The target is Cas2 from Halomonadaceae, a CRISPR-associated protein that helps bacteria store fragments of invading DNA.

Target sequence: MAIFAVAYDLTLPQEYNAFYECLESYPHIHVMDSLWLVQTDCESGDLRDHLLTHIHKGDALFVSRMNQDWAGAGTQCGDWLKATERQWHRAAQASIAK

The starting design is a 69-residue minibinder: MIPELRRQAVELLREALAATGPDPALRRRLADLERRVAEVFEHADYKAKSKLGKIKSILSFIRERLAAQ

Folding the sequences together gives this model.
Amino acid sequence: MAIFAVAYDLTLPQEYNAFYECLESYPHIHVMDSLWLVQTDCESGDLRDHLLTHIHKGDALFVSRMNQDWAGAGTQCGDWLKATERQWHRAAQASIAK
Amino acid sequence: MIPELRRQAVELLREALAATGPDPALRRRLADLERRVAEVFEHADYKAKSKLGKIKSILSFIRERLAAQ
């Protein structure tokens, strides 16, 4: 179970309903206008490929797996990231491996 | 309207995160707030829809928490 930051630039004024519905189909928080956090078991490339099916050729998309070294202000992302439903501990697992 | 909806969503989130067991009143308040946000969203311009989208995700988070109880 991993958490991904998803950022985009959408070039058309038109509806991206399917793209937003795809993001909403994961456990998610919409942090900034073009930045979401989503939770899934897949890899960043798989998530990117799934989302790409819902946007236009000229649009931009960036997906990155998060670690525990995050900081935020003015958003609800901290409450969401700290919630027991996330149970994401990549840093803790690496610590155990040492 | 939108600032008040956001305030109510954040307050409801705080209560849901603090809850120790199933609370039907929280579920009813969530459903009411979801309906009110959806009504405003339907007629909103692009700027308002952006703000409402962030509120909608807070409500989705509340629903996730309440479903786990």

The site combines a strand bearing the target's Ile29, His30 and Met32, the adjoining loop residue Asp33, and a stretch of loop and helix from Gln76 to Arg86. The binder meets it mainly with helix 3, supported by helix 1. All structures and binding effects described here are computed, and none is measured. Each design makes its swaps in the reference, meaning the best binder so far.

Is binding preserved, improved or reduced after swapping isoleucine 58 to histidine and arginine 65 to serine?

Result: Greatly reduced, the prediction says. In the reference, these helix 3 residues rest against the target's Gln76 and form a salt bridge with its Glu85, respectively. The variant cannot be placed reliably on the target. Losing either the nonpolar packing or the charge pair could be responsible.

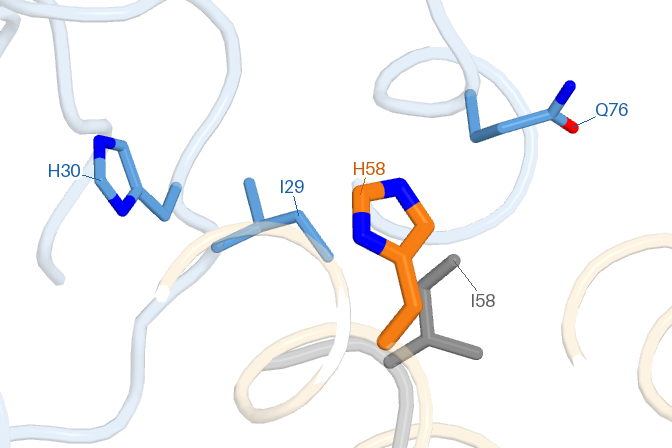
Isoleucine 58 to histidine, with the old side chain in gray, the new one in orange, and the target's Ile29, His30 and Gln76 in blue. In every panel, a dashed line is a polar contact in that particular model; the text goes by what most predictions agree on, which may be fewer bonds.

Does a design with glycine 53 to arginine and lysine 56 to arginine bind more tightly or more loosely than the reference?

Result: More tightly, as modelled. On helix 3, Gly53 only grazes the target's His30, and Lys56 its Glu24. Now Arg53 lies against the target's Tyr20 and Arg56 forms a salt bridge with its Glu24. Arginine's long reach and flat, charged tip suit both aromatic rings and carboxylates, so either swap may help. Both carry forward.

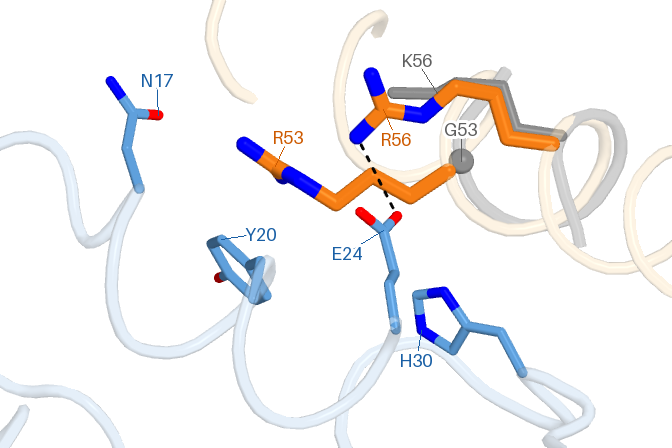
Glycine 53 to arginine and lysine 56 to arginine, with the target's Tyr20, Glu24 and His30.

True or false: swapping leucine 13 to tyrosine and phenylalanine 61 to aspartate costs the binder some binding?

Result: True, and the predicted loss is large. Leu13, on helix 1, brushes the target's Gln76 and Asp79, while Phe61, on helix 3, nestles against its Asp79, Trp80 and Ala83. No dependable arrangement emerges for the variant. Trading an aromatic ring for an acid beside another acid plausibly hurts, though the bulkier Tyr13 may too.

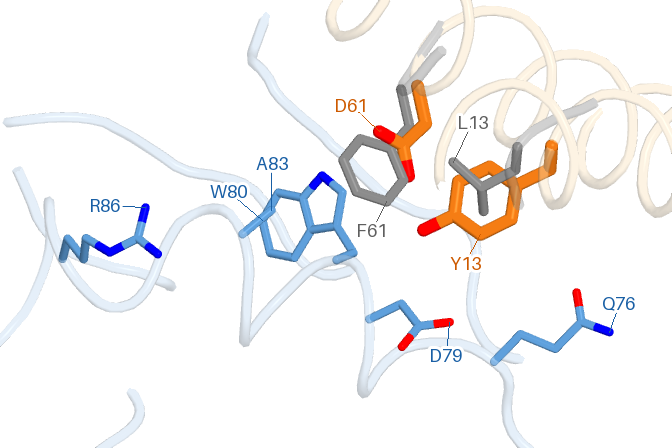
Leucine 13 to tyrosine and phenylalanine 61 to aspartate, with the target's Gln76, Asp79, Trp80 and Ala83.

What does serine 50 to threonine do to the strength of the complex?

Result: It is predicted to strengthen it. Ser50, on helix 3, hydrogen-bonds to the target's Asp33, whereas Thr50 packs against that residue. The added methyl group may give a closer fit that outweighs the hydrogen bond. This design becomes the reference.

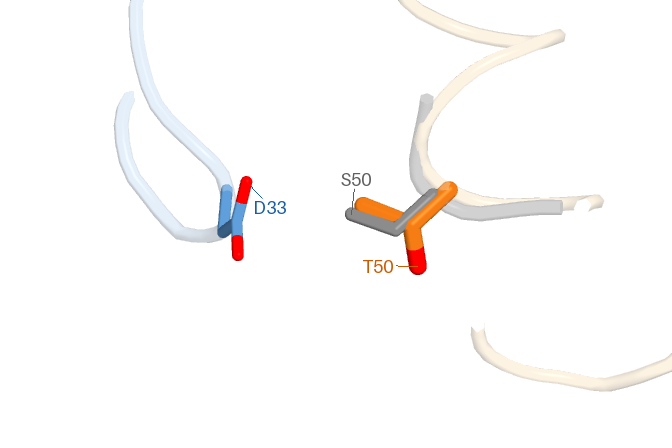
Serine 50 to threonine, beside the target's Asp33.

How does a design with lysine 54 to threonine compare with the reference?

Result: It probably matches the reference. Lys54, on helix 3, lies along the target's His30, Met32 and Asp33, forming a salt bridge with the last. Thr54 instead hydrogen-bonds to the target's His30, and the binder's Arg53 gains contact with the target's Trp36. These gains may offset the lost bridge. The reference keeps Lys54.

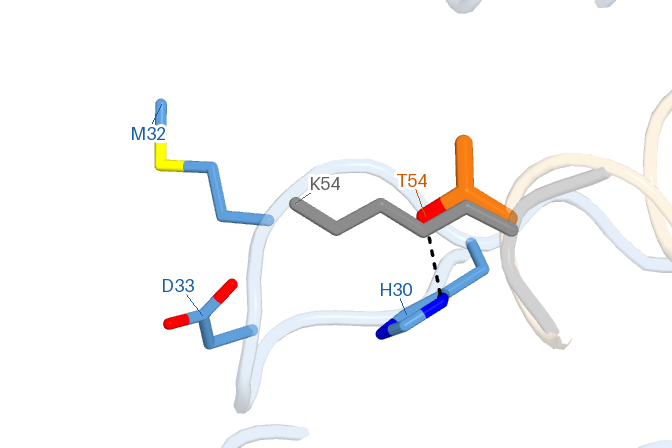
Lysine 54 to threonine, with the target's His30, Met32 and Asp33.

Is binding preserved, improved or reduced following methionine 1 to asparagine and tyrosine 46 to arginine?

Result: Improved, by prediction. Position 1, in a loop, has no lasting target contact before or after. Tyr46, on helix 3, has none either, while Arg46 skims the target's Leu12, Pro13 and Gln14. The binder's Lys49 also gains a salt bridge with the target's Glu15, so the benefit may be indirect. Both swaps are kept.

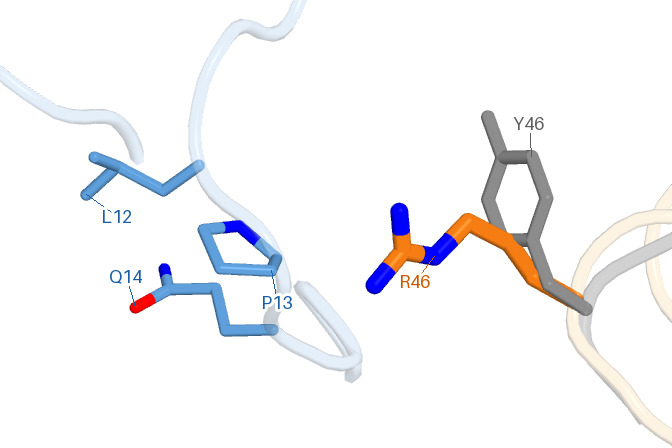
Tyrosine 46 to arginine, with the target's Leu12, Pro13 and Gln14.

With serine 57 to histidine and glutamate 64 to methionine, does the binder hold more tightly or more loosely?

Result: Far more loosely, as computed. On helix 3, Ser57 fits against the target's Ile29 and His30 and hydrogen-bonds to the latter's backbone. Glu64 forms a salt bridge with the target's Arg86, despite touching its like-charged Glu85. The variant's placement is uncertain. Histidine may crowd the strand, and methionine cannot supply the charge.

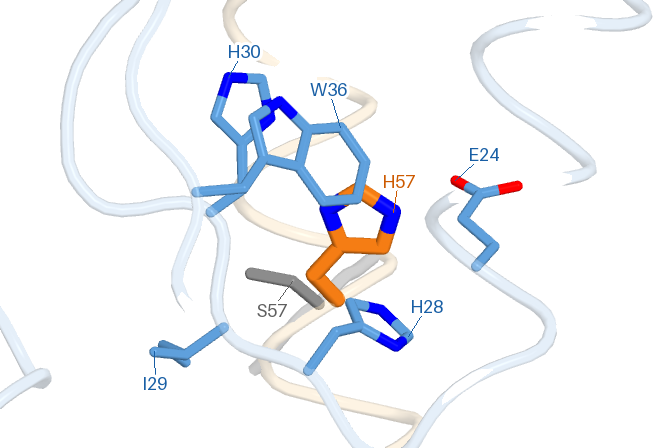
Serine 57 to histidine, overlaid on the reference pose, with the target's His28, Ile29 and His30.

True or false: swapping asparagine 1 to methionine and leucine 13 to phenylalanine costs some binding?

Result: True; predicted binding falls sharply. Asn1 has no stable contact, Leu13 scarcely reaches the target, and the variant finds no convincing position, so contacts explain little. Since earlier references accommodate Met1, suspicion falls on the ring at position 13, which might disturb how helix 1 sits.

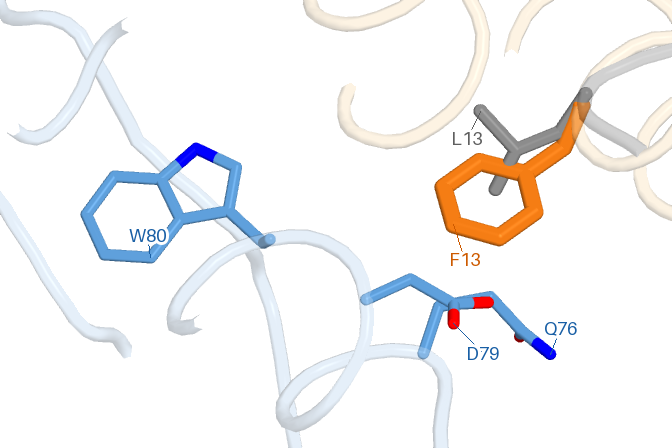
Leucine 13 to phenylalanine, overlaid on the reference pose, with the target's Gln76, Asp79 and Trp80.

What do arginine 53 to valine and glutamate 64 to tryptophan do to the strength of the complex?

Result: They weaken the modelled complex greatly. Arg53 normally leans on the target's Tyr20, and Glu64 pairs with its Arg86. The variant yields no trustworthy structure, but short, branched valine probably cannot reach that ring, and tryptophan cannot form a salt bridge.

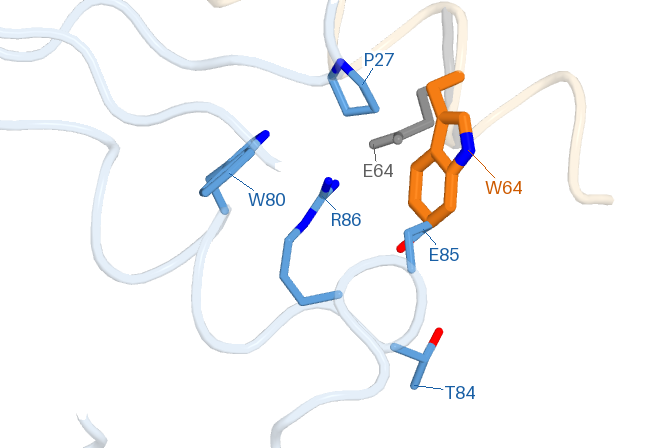
Glutamate 64 to tryptophan, overlaid on the reference pose, with the target's Trp80, Glu85 and Arg86.

How does a design with arginine 6 to glutamine and phenylalanine 61 to isoleucine fare against the reference?

Result: It probably underperforms by a wide margin. On helix 1, Gln6 gives up only Arg6's glancing contact with the target's Gly74 and Gln76. Ile61 touches the target's Ile29 and Trp80 but no longer its Asp79 or Ala83, and the binder's Lys54 loses packing against the target's Met32 and Asp33. Hydrophobicity alone may not replace the ring, though neither swap is tested separately.

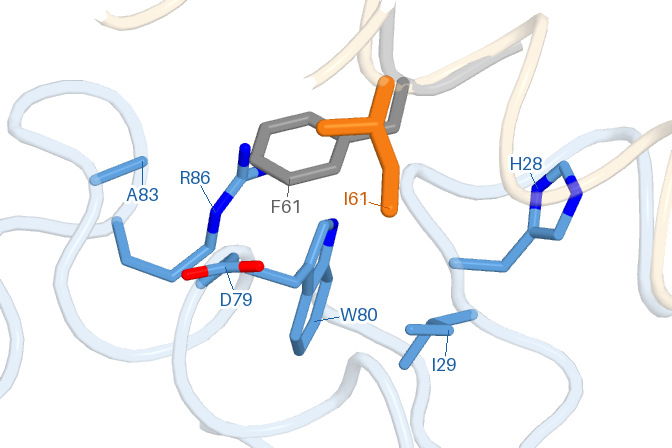
Phenylalanine 61 to isoleucine, with the target's Ile29, Asp79, Trp80 and Ala83.

Is binding preserved, improved or reduced after lysine 49 to arginine and glutamate 64 to phenylalanine?

Result: Greatly reduced, in the prediction. Arg49, on helix 3, keeps the bridge to the target's Glu15, but Phe64 makes no lasting contact. The bridge to the target's Arg86 disappears, as does that between the binder's Arg65 and the target's Glu85. Position 64 is therefore the likelier cause.

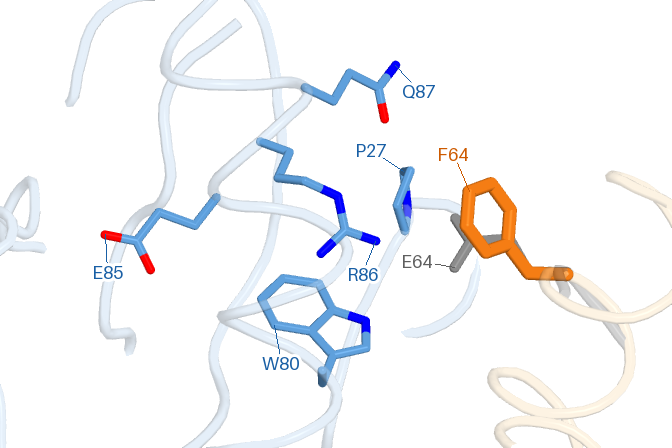
Glutamate 64 to phenylalanine, with the target's Trp80, Glu85 and Arg86.

Does glutamate 64 to tryptophan alone make binding tighter or looser?

Result: Looser, as modelled. Trp64 touches the target's Ala83, but the salt bridges to its Arg86 and Glu85 are both lost, and the binder's Lys54 no longer packs against the target's Asp33. Bulk seems a poor substitute for charge here. The loss is smaller than when Val53 accompanies this swap, suggesting that Arg53 matters too.

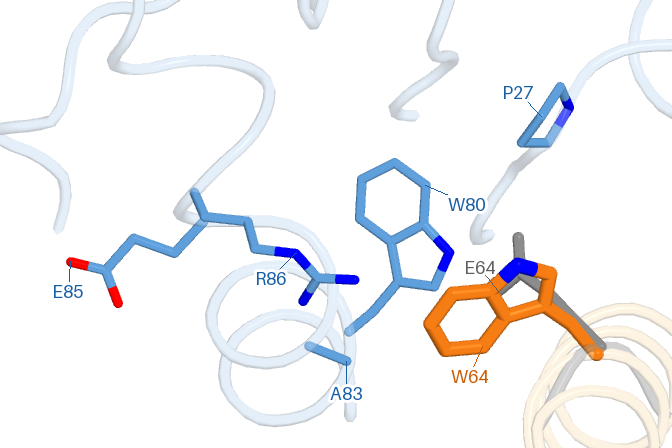
Glutamate 64 to tryptophan, with the target's Ala83, Glu85 and Arg86.

True or false: swapping lysine 49 to leucine and arginine 53 to threonine costs some binding?

Result: True, with a large computed loss. Leu49 gives up the bridge to the target's Glu15 and settles on its Tyr20. Thr53 leaves that ring, hydrogen-bonding to the target's His30 and touching its Trp36. The binder's Ile58 also loses contact with the target's Gln76. The new contacts apparently cannot repay what the long, basic side chains provide.

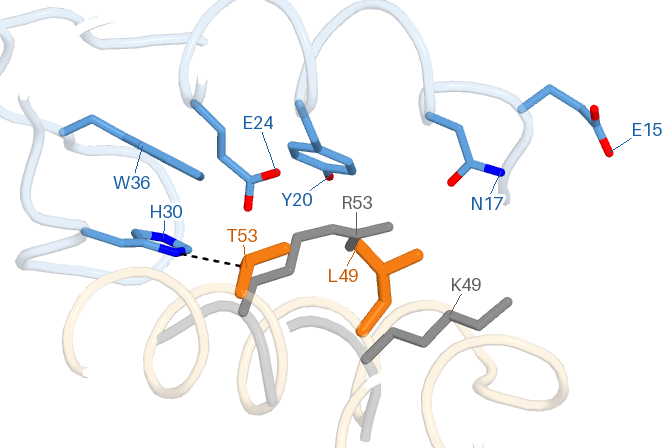
Lysine 49 to leucine and arginine 53 to threonine, with the target's Glu15, Tyr20, His30 and Trp36.

What do lysine 54 to arginine and isoleucine 58 to arginine do to the strength of the complex?

Result: They are expected to weaken it. Arg54 keeps contact with the target's His30 and the bridge to its Asp33, adding a hydrogen bond to its Val31 backbone but losing packing against its Met32 and Asp33. Arg58 hydrogen-bonds to the target's Gln76 instead of packing there. Polar bonds, which compete with water, may not compensate for the lost fit.

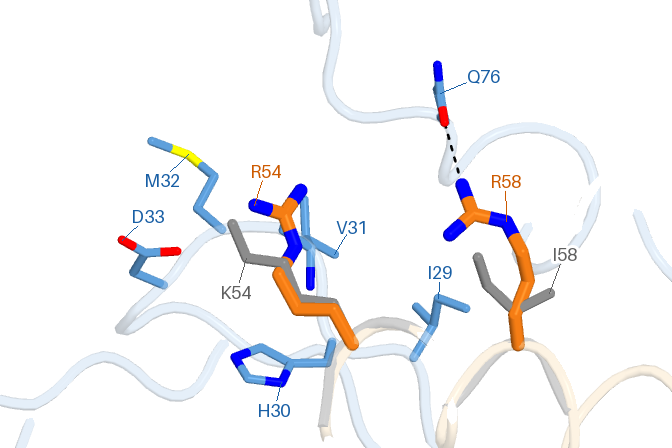
Lysine 54 to arginine and isoleucine 58 to arginine, with the target's His30, Val31, Met32, Asp33 and Gln76.

How does a design with arginine 46 to glutamate compare with the reference?

Result: It probably performs about as well. Arg46 only skims the target's loop from Leu12 to Gln14, while Glu46 rests against that Gln14. Reversing the charge changes little, so positive charge here seems unnecessary. The reference keeps Arg46.

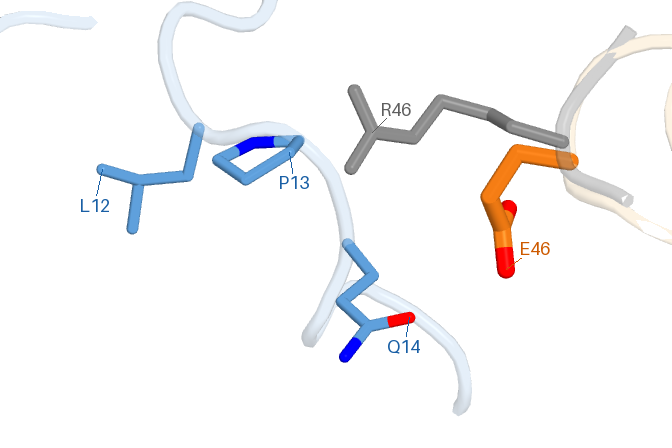
Arginine 46 to glutamate, with the target's Leu12, Pro13 and Gln14.

Is binding preserved, improved or reduced following phenylalanine 61 to aspartate and glutamate 64 to leucine?

Result: Reduced, by prediction. Of Phe61's target partners, Asp61 keeps only Trp80, and Leu64 makes no stable contact. The binder's Arg65 trades its bridge with the target's Glu85 for a hydrogen bond to the target's Asp79 backbone. Lost packing and charge pairing probably both contribute, but the contacts do not explain why this loss is milder than in other designs that replace Phe61.

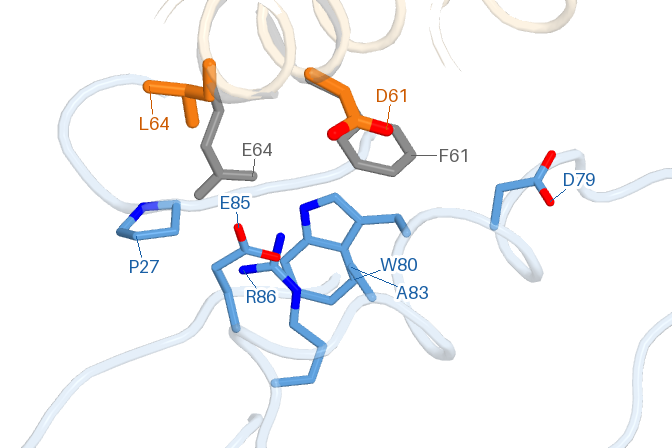
Phenylalanine 61 to aspartate and glutamate 64 to leucine, with the target's Asp79, Trp80, Glu85 and Arg86.

The best design overall carries Asn1, Arg46, Thr50, Arg53 and Arg56. It is predicted to bind far better than the start, and its interface is modelled with confidence.

Final sequence: NIPELRRQAVELLREALAATGPDPALRRRLADLERRVAEVFEHADRKAKTKLRKIRSILSFIRERLAAQ

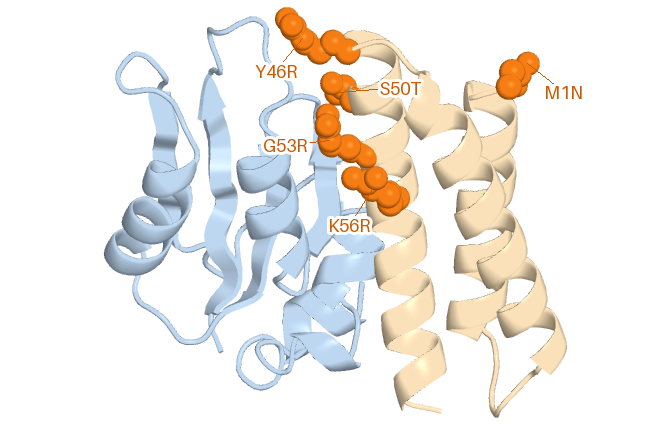
The final complex, with the target in pale blue, the binder in pale orange, and side chains that differ from the start as orange spheres.

The predictions favor a binder whose helix 3 carries the interface, with long, basic side chains along its earlier turns: Lys49 for the target's Glu15, Arg53 for its Tyr20 and Arg56 for its Glu24. They prefer threonine to serine at position 50, against the target's Asp33, and accept lysine or threonine at 54 and either charge at 46. Further along, they favor small, polar Ser57 against the target's strand, nonpolar Ile58 on its Gln76, aromatic Phe61 by its Trp80, and Glu64 and Arg65 opposite its Arg86 and Glu85. From helix 1, Val10 and Leu17 add packing against the target's Gln76 and Asp79.

The clearest thing to avoid is a hydrophobic replacement for the binder's Glu64. With less certainty, because the swaps come in pairs, the predictions also disfavor aromatic rings at 13, short side chains at 53, bulk at 57, polar residues at 58, removal of the ring at 61, and loss of positive charge at 49 or 65.